# Editing a minibinder against a plant histidine-containing phosphotransfer protein

Target, a histidine-containing phosphotransfer protein from vascular plants: MAAAPLEQKYVELTEDMFKEGFLDDQFVQLQQLQDPSNPGFVAEVVTLFFEDSEKIIDSITETLETDPLDFKVLDAHVHQFKGSSSSIGAQRVKNVCISFRQCCDASNKEGCVNCLQQVKREYQLVKARLETLLQLEEQIVAAGGIVPQFE

Starting minibinder, 76 residues: SILRRVIRGQIRFEKRIIRLLRRILERMERTGDPDPERYERVIYLLNQIKYMYKEDVEELEEIEEEEEEEELEEEE

Co-folded model of the target and the binder:
């Protein structure tokens, strides 16, 4: 496929993600650091986020299964997830983490279980979209194009 | 403690991002003609993440101090 249609798909996907709230301005700032002299920066940051997120979600799940439930430990894990989500601009994940922490503060186990389900869903939604975006990046470069920049 | 391990994990993630940003900054300084707007953007993001890192290190130190005080009280 020629580069121009791929570049258009990249722009459309990115615009849709911002409109739907999957990403916020923090992600744009990361994209703006990527250029031909620093290729793959966005992919590197996103990959770190995926690795970190998978471990944190596992830790939250294990903590919720403990008896008695240690809400202070649970809150610490959720705080960690909020931090990494904020760092890359994963806005919907960050917002669920904010609600999750409120449940931890209230010692509300049912609320925490519901928030875990929500944060897993939101993470998988943004993960799938980011994976598609990174695949488009690779395809654009392979076709001789330049990954579009945003402002 | 488990809390210390969680906070160290936060610090480790932040250090990894800082390393990536420093790599970009070093490349820009080596080429000798950095774009002023891009340079400012790198510095801005680096300062944001360094601030989070400093807050997390301070929290870790507070937890370590509390645990040391508890140990001394138990020994007394």
């Amino acid at each position: 496929m020629a580069a121009a249609p791929l570049e258009q798909k990249y722009v459309e996907l990115t615009e849709d993600m911002f409109k739907e709230g999957f990403l916020d301005d923090q992600f744009v700032q990361l994209q703006q650091l990527q250029d031909p002299s620093n290729p793959g920066f966005v992919a590197e940051v996103v990959t770190l986020f995926f690795e970190d997120s998978e471990k944190i979600i596992d830790s939250i799940t294990e903590t919720l299964e403990t008896d008695p439930l240690d809400f202070k430990v649970l809150d610490a894990h959720v705080h960690q997830f909020k931090g990494s989500s904020s760092s890359i601009g994963a806005q919907r994940v960050k917002n669920v983490c904010i609600s999750f922490r409120q449940c931890c503060d209230a010692s509300n186990k049912e609320g925490c279980v519901n928030c875990l389900q929500q944060v897993k869903r939101e993470y998988q939604l943004v993960k799938a979209r980011l994976e598609t975006l990174l695949q488009l990046e690779e395809q654009i470069v392979a076709a001789g194009g330049i990954v579009p920049q945003f402002e | 403690s488990i809390l210390r391990r969680v906070i160290r994990g936060q610090i480790r993630f932040e250090k990894r991002i800082i390393r990536l940003l420093r790599r970009i900054l070093e490349r820009m300084e080596r080429t000798g003609d950095p774009d002023p707007e891009r340079y400012e953007r790198v510095i801005y993001l680096l300062n944001q993440i360094k601030y989070m890192y400093k807050e997390d290190v301070e929290e870790l130190e507070e937890i370590e101090e509390e645990e040391e005080e508890e140990e001394l009280e138990e020994e007394e």

## The site

Binder helix 1 runs from target V73 and A76, past Q80, and across a nonpolar strip formed by target L48, V45 and F41. It ends by the target loop carrying D35, S37 and N38. Binder helix 2 lies over target Q29, Q32 and L33.

All structures and binding changes here are computed rather than measured, and reflect how a model rates each variant's predicted interface. Each step edits the best design so far, called the working design, and is compared with it.

## Step 1: I49H

Binder I49, on helix 2, only grazes target S87. In mutant I49H, predicted target binding is enhanced.

H49 now rests against S87, perhaps because a polar ring suits a serine neighbour better than a hydrocarbon does. The edit is kept.

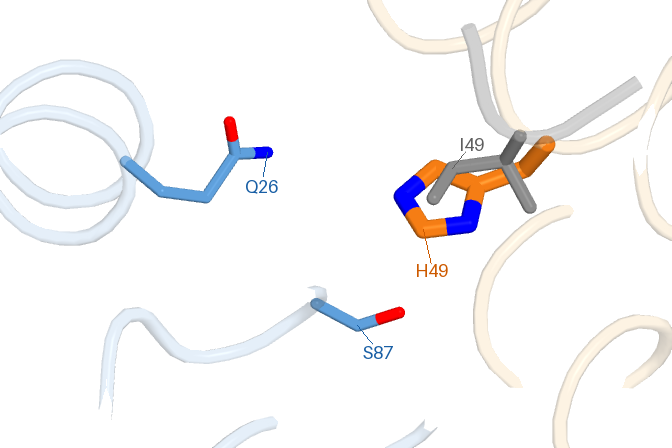
I49H beside target Q26 and S87, with the old side chain gray, the new one orange and target residues blue. Each close-up shows one of several predicted models, with close polar atoms joined by dashes; only those that persist from model to model count as bonds in the text.

## Step 2: I24V and L45A

Binder I24, on helix 1, contacts target L33, N38 and F41, while L45, on helix 2, covers target Q29 and L33. With I24V and L45A, the modelled association deteriorates sharply.

V24 no longer reaches L33, A45 loses Q29, and binder R41 loses both. Thinner packing around L33 is a plausible cause, though this step cannot separate the edits. Neither is kept.

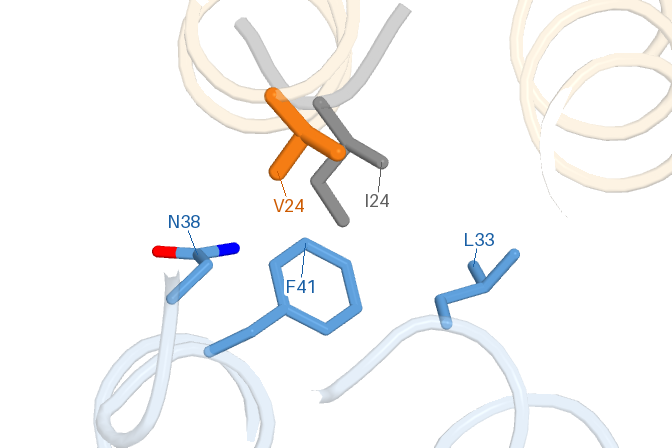
I24V with target L33, N38 and F41.

## Step 3: F13Y

Binder F13, on helix 1, sits among target L48, D52, S84 and S87. The F13Y variant is predicted to bind less avidly than the working design.

Y13 hydrogen-bonds to S87, but binder V6 loses target Q80 and binder I17 loses target V45. Accommodating the hydroxyl may disturb the helix enough to outweigh the new bond. F13 stays.

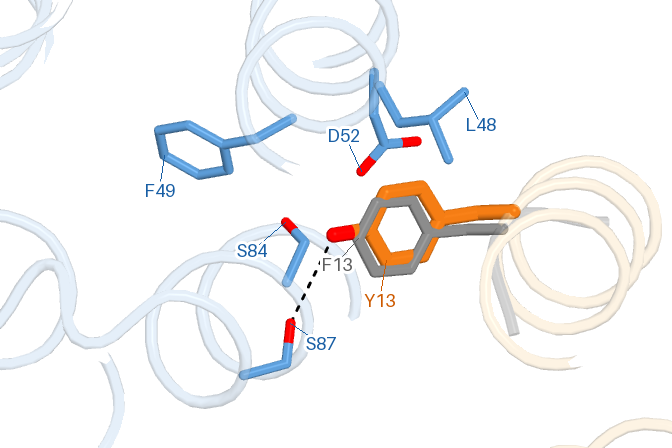
F13Y among target L48, F49, D52, S84 and S87.

## Step 4: V6I and G9Q

On helix 1, binder V6 lies against target A76, H77 and Q80, and G9 brushes target D52 and Q80. In mutant V6I/G9Q, computed binding is enhanced.

I6 keeps the same partners, and Q9 hydrogen-bonds to Q80. That bond, fuller packing or the replacement of a helix-weakening glycine could each contribute. Both edits are carried forward.

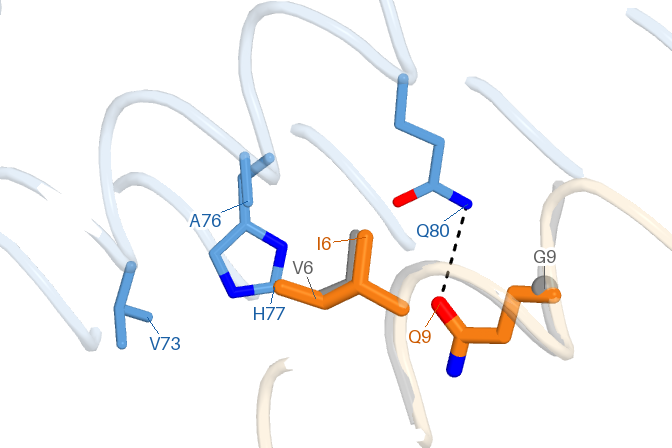
V6I and G9Q with target V73, A76, H77 and Q80.

## Step 5: L45A

Binder L45, which spans target Q29 and L33, now becomes alanine with no other edit. The predicted association deteriorates sharply.

A45 retains only L33. Binder I24 also loses L33, and binder R41 loses Q29 and L33, so the leucine appears to support a cluster of contacts. This edit alone could account for step 2, and it is dropped.

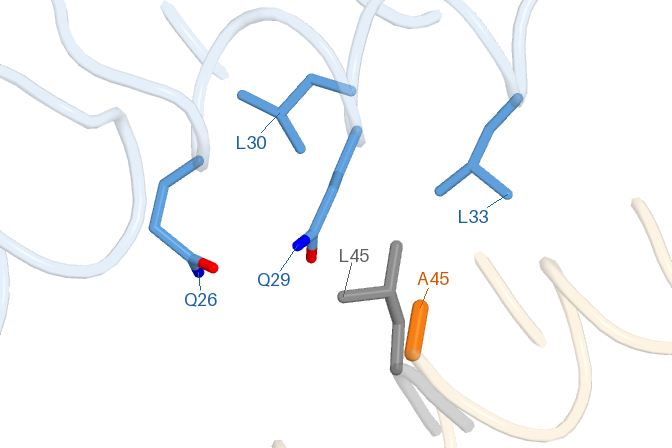
L45A with target Q26, Q29, L30 and L33.

## Step 6: R16L

Binder R16, on helix 1, leans on target L48 and forms a salt bridge with target E51. The R16L variant is expected to bind about as well as the working design.

L16 keeps the L48 contact and gives up the bridge. Charge pairs open to water often contribute little, which may apply here. R16 stays.

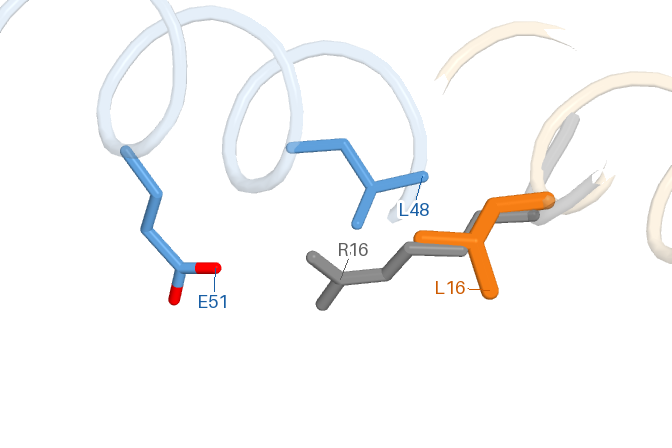
R16L beside target L48 and E51.

## Step 7: F13N and L45I

Binder F13 contacts target L48, D52, S84 and S87, and binder L45 contacts target Q29 and L33. In mutant F13N/L45I, predicted binding is greatly diminished.

I45 keeps both partners. N13 hydrogen-bonds to D52 but loses the others, and binder I6 and Q9 lose their hold on target Q80. The missing ring is the likelier cause, although it is not tested alone. Both edits are discarded.

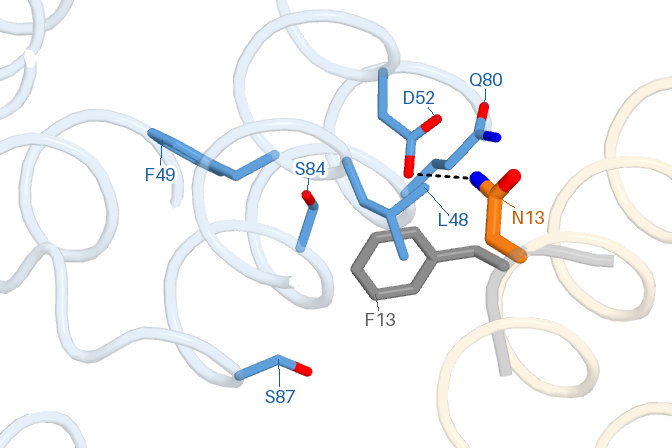
F13N among target L48, F49, D52, Q80, S84 and S87.

## Step 8: E14S and R16K

On helix 1, binder E14 skims target S87, and R16 meets target L48 and E51. With E14S and R16K, the modelled association seems to hold.

S14 has no lasting target contact, and K16 keeps L48 without the salt bridge, which again looks dispensable. The working design is unchanged.

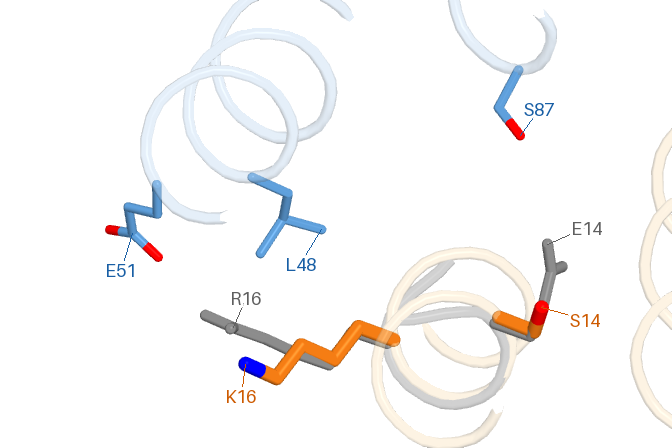
R16K and E14S with target L48, E51 and S87.

## Step 9: I6E

Binder I6 nestles against target A76, H77 and Q80. The I6E variant is predicted to bind far less avidly than the working design.

The model cannot place this variant reliably, so its contacts offer no explanation. On general grounds, a carboxylate is costly to strip of water in a spot that accepts valine and isoleucine. I6 stays.

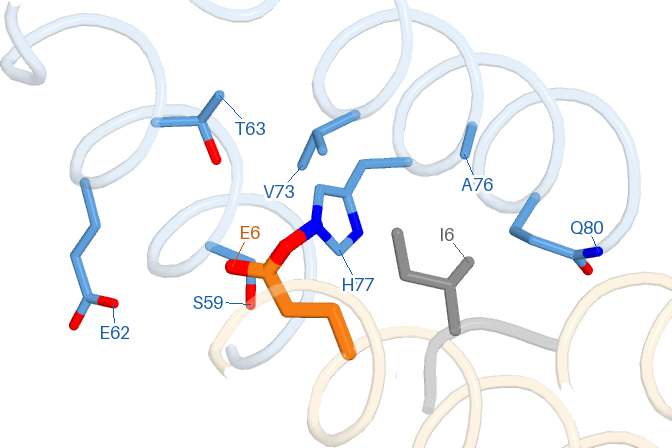
I6E with target residues including V73, A76, H77 and Q80.

## Step 10: R27I and L45A

Binder R27, on helix 1, hydrogen-bonds to target N38 and the backbone of target S37. Binder L45 covers target Q29 and L33. In mutant R27I/L45A, computed binding is diminished.

I27 only brushes the loop, A45 scarcely reaches L33, and binder I24 and R41 lose L33 again. Given step 5, the alanine is probably enough to explain the decline. Neither edit is kept.

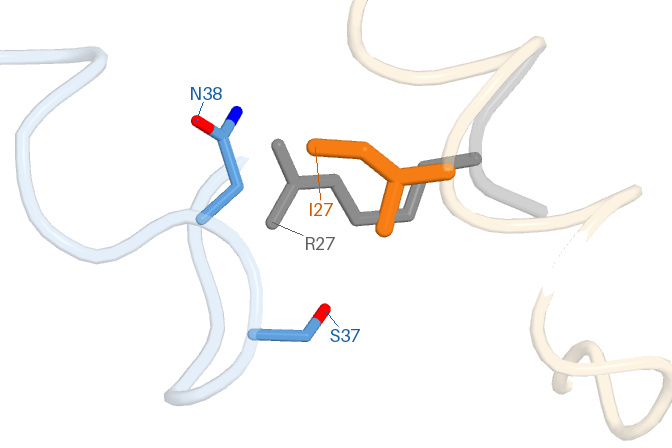
R27I beside target S37 and N38.

## Step 11: R12D and L20Y

On helix 1, binder R12 sits near the like charge of target K55, and L20 lies on target F41, E44 and V45. With R12D and L20Y, the predicted association deteriorates severely.

D12 removes the repulsion but finds no steady partner, while Y20 loses target V45. Tyrosine may be too bulky or polar for this strip, though either edit could be responsible. Both are dropped.

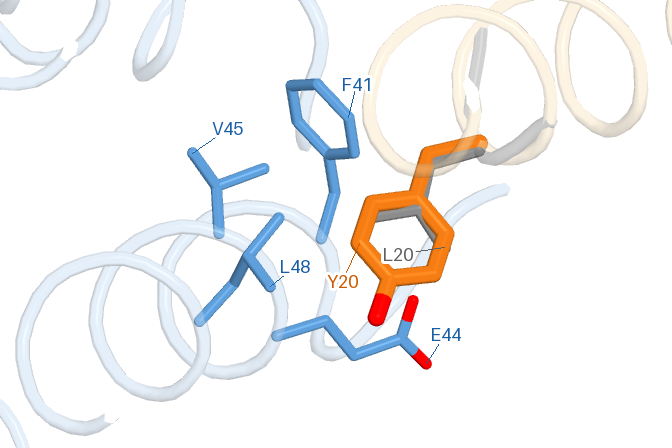
L20Y with target F41, E44, V45 and L48.

## Step 12: L45G

This edit removes the side chain with which binder L45 reaches target Q29 and L33. The L45G variant is expected to bind far less avidly than the working design.

G45 makes no stable target contact, and binder I24 again loses L33. Glycine probably leaves a gap and may also loosen helix 2. The edit is discarded.

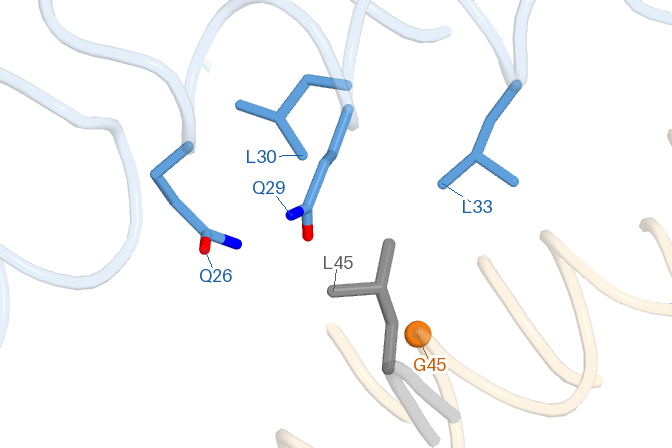
L45G with target Q26, Q29, L30 and L33.

## Step 13: L21I and L45V

Binder L21, on helix 1, touches target F41, and binder L45 touches target Q29 and L33. In mutant L21I/L45V, predicted binding is enhanced.

I21 reaches L33 as well as F41, and binder V45 keeps both of leucine's partners. Farther away, binder F13 trades target S87 for the nonpolar F49 and I88, and binder E14 hydrogen-bonds to S87.

Unlike alanine or glycine, valine seems large enough to maintain the packing around L33, at least alongside I21. Binder R41 loses Q29 here too, so that loss alone is unlikely to explain the earlier declines. The credit belongs to the pair, and both edits are kept.

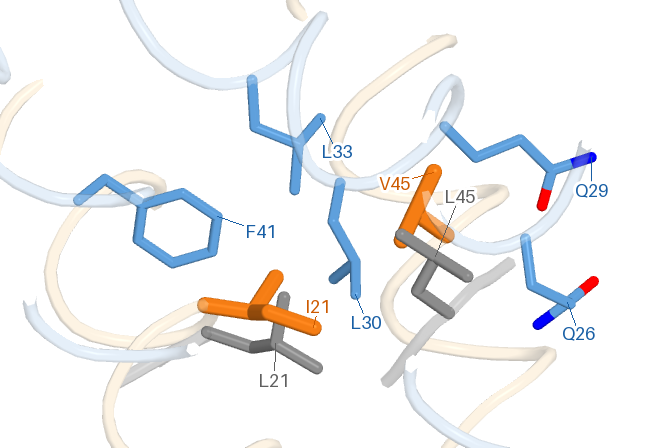
L45V and L21I with target Q26, Q29, L30, L33 and F41.

## Step 14: R16K

Binder R16 still contacts target L48 and pairs with target E51. With R16K, the computed association seems to hold.

K16 retains only L48. Arginine, lysine and leucine all offer it an aliphatic stretch, which may be why they fare alike. R16 stays.

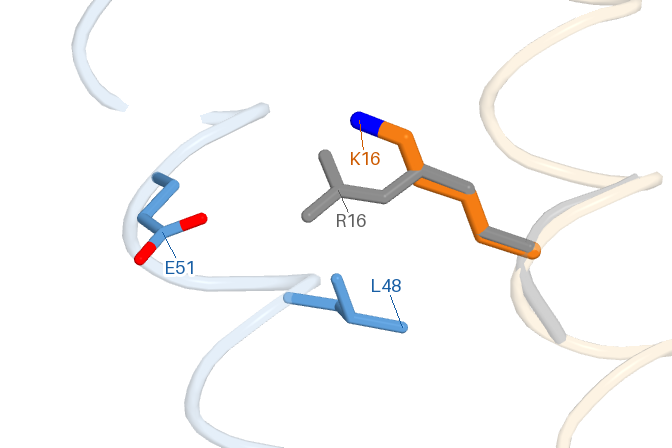
R16K beside target L48 and E51.

## Step 15: E37R

Binder E37, on helix 2, has no regular partner on the target. The E37R variant is predicted to bind about as well as the working design.

R37 finds none either, which probably explains why the charge reversal is tolerated. Contacts gained elsewhere, including a hydrogen bond from binder H49 to target Q26, bring no clear benefit. E37 stays.

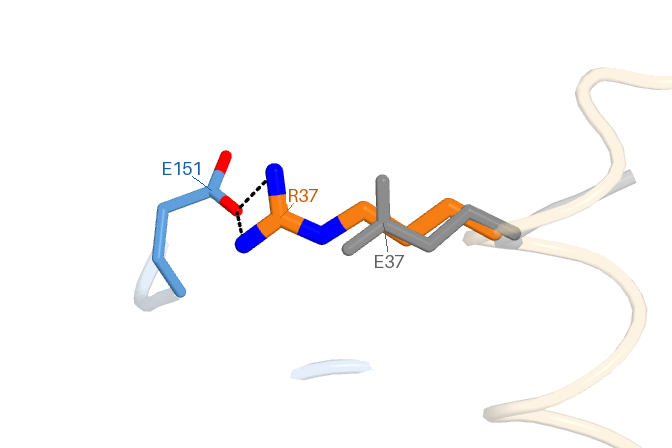
E37R with target E151.

## Step 16: R27I

Binder R27 hydrogen-bonds to the target loop at S37 and N38. In mutant R27I, modelled binding is preserved.

I27 loses those bonds and only skims the loop, so they appear to add little. This supports L45A as the cause of the decline in step 10. The edit is not adopted.

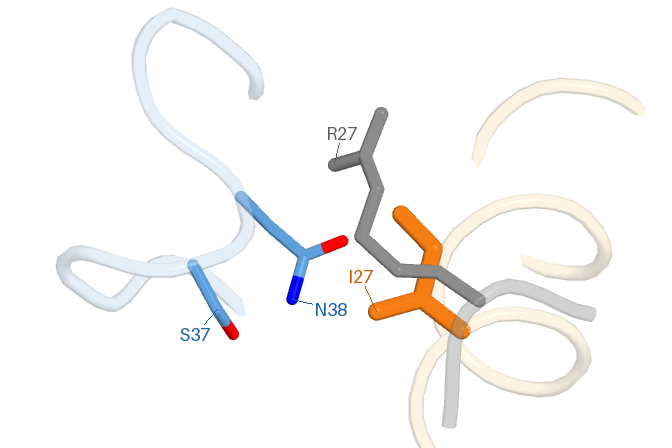
R27I at the target loop residues S37 and N38.

## Step 17: R16F and I24W

Binder R16 meets target L48 and E51, while binder I24 fits among target L33, N38 and F41. With R16F and I24W, the predicted association deteriorates sharply.

F16 keeps L48. W24 loses F41 and touches target S37, and binder L20 loses target V45. Since position 16 tolerates other edits, an oversized tryptophan is the likelier cause, though F16 is untested alone. Both edits are dropped.

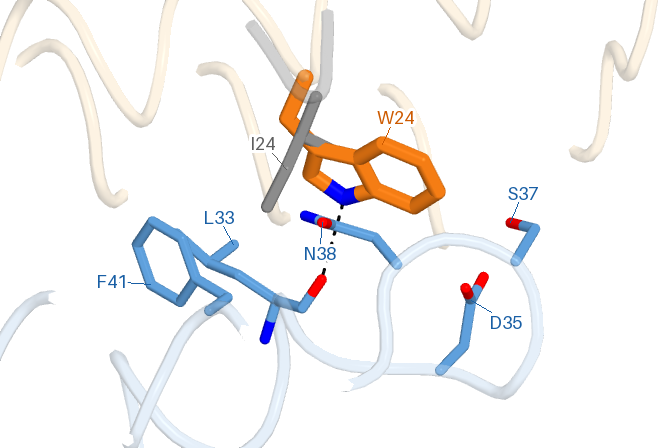
I24W with target L33, D35, S37, N38 and F41.

## Step 18: I2M and R38L

Binder I2, on helix 1, touches target V73. Binder R38, on helix 2, forms a salt bridge with target D35 and hydrogen-bonds to the backbone of target Q32 and L33. The I2M/R38L variant is expected to bind about as well as the working design.

M2 keeps V73. L38 loses the polar bonds but lies against L33 and D35 as arginine does, and that packing may suffice. Neither edit is adopted.

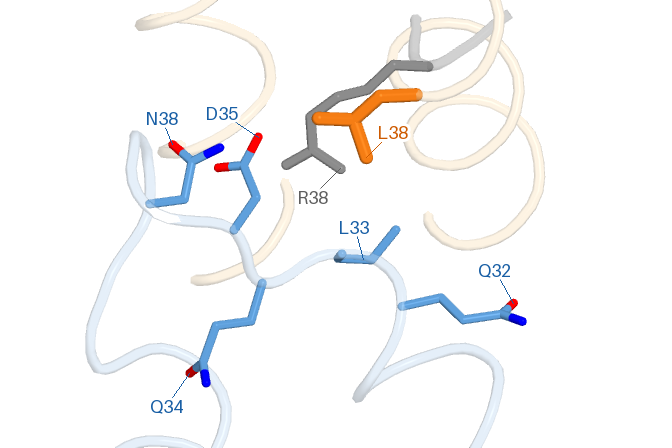
R38L with target Q32, L33, Q34, D35 and N38.

## Step 19: R27I and V42A

Binder R27 bonds to target S37 and N38, and binder V42, on helix 2, rests on target L33. In mutant R27I/V42A, predicted binding is preserved.

Both new side chains make only glancing contact. Position 42 thus seems less important than position 45, although both face L33. The working design is unchanged.

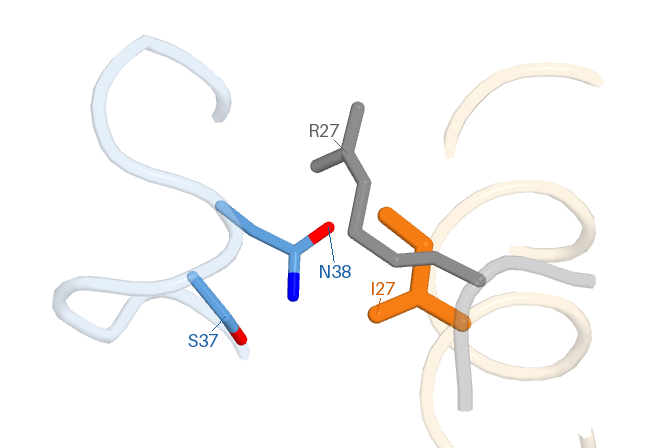
R27I near target S37 and N38.

## The resulting design

The best design comes from step 13 and carries V6I, G9Q, L21I, L45V and I49H. It is predicted to bind far better than the starting design, and its interface is modelled with confidence.

Final sequence: SILRRIIRQQIRFEKRIIRLIRRILERMERTGDPDPERYERVIYVLNQHKYMYKEDVEELEEIEEEEEEEELEEEE

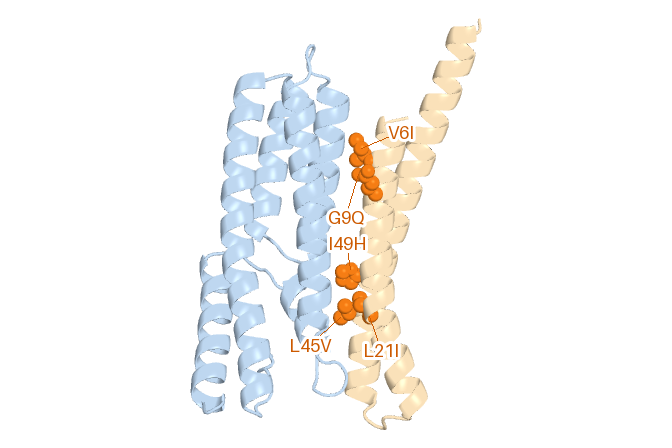
The final complex, with the target pale blue, the binder pale orange and side chains that differ from the start as orange spheres.

## What this target wants from a binder

The predictions favor medium-sized aliphatic side chains around target L33, F41 and V45, supplied here by binder L20, I21, I24 and V45. Binder position 45 has the clearest requirement: enough side chain to reach both target Q29 and L33. Leucine serves, as does valine paired with I21, while alanine and glycine are disfavored. Large aromatics at binder positions 20 and 24 look risky, though that evidence comes from paired edits.

At binder position 13, the predictions favor phenylalanine, set against target L48, F49 and I88. Tyrosine and the variant containing asparagine both fare worse despite new hydrogen bonds. Binder position 6 suits a branched nonpolar residue, and glutamate there is best avoided. The favored pairing is I6 with Q9, which bonds to target Q80. Histidine is preferred to isoleucine at binder position 49, beside target S87.

Binder positions 2, 14, 16, 27, 37, 38 and 42 each accept a substitution with little predicted change, even where a salt bridge or hydrogen bond is lost. Overall, the predictions favor preserving a close nonpolar fit and adding polar contacts only where they leave that fit intact.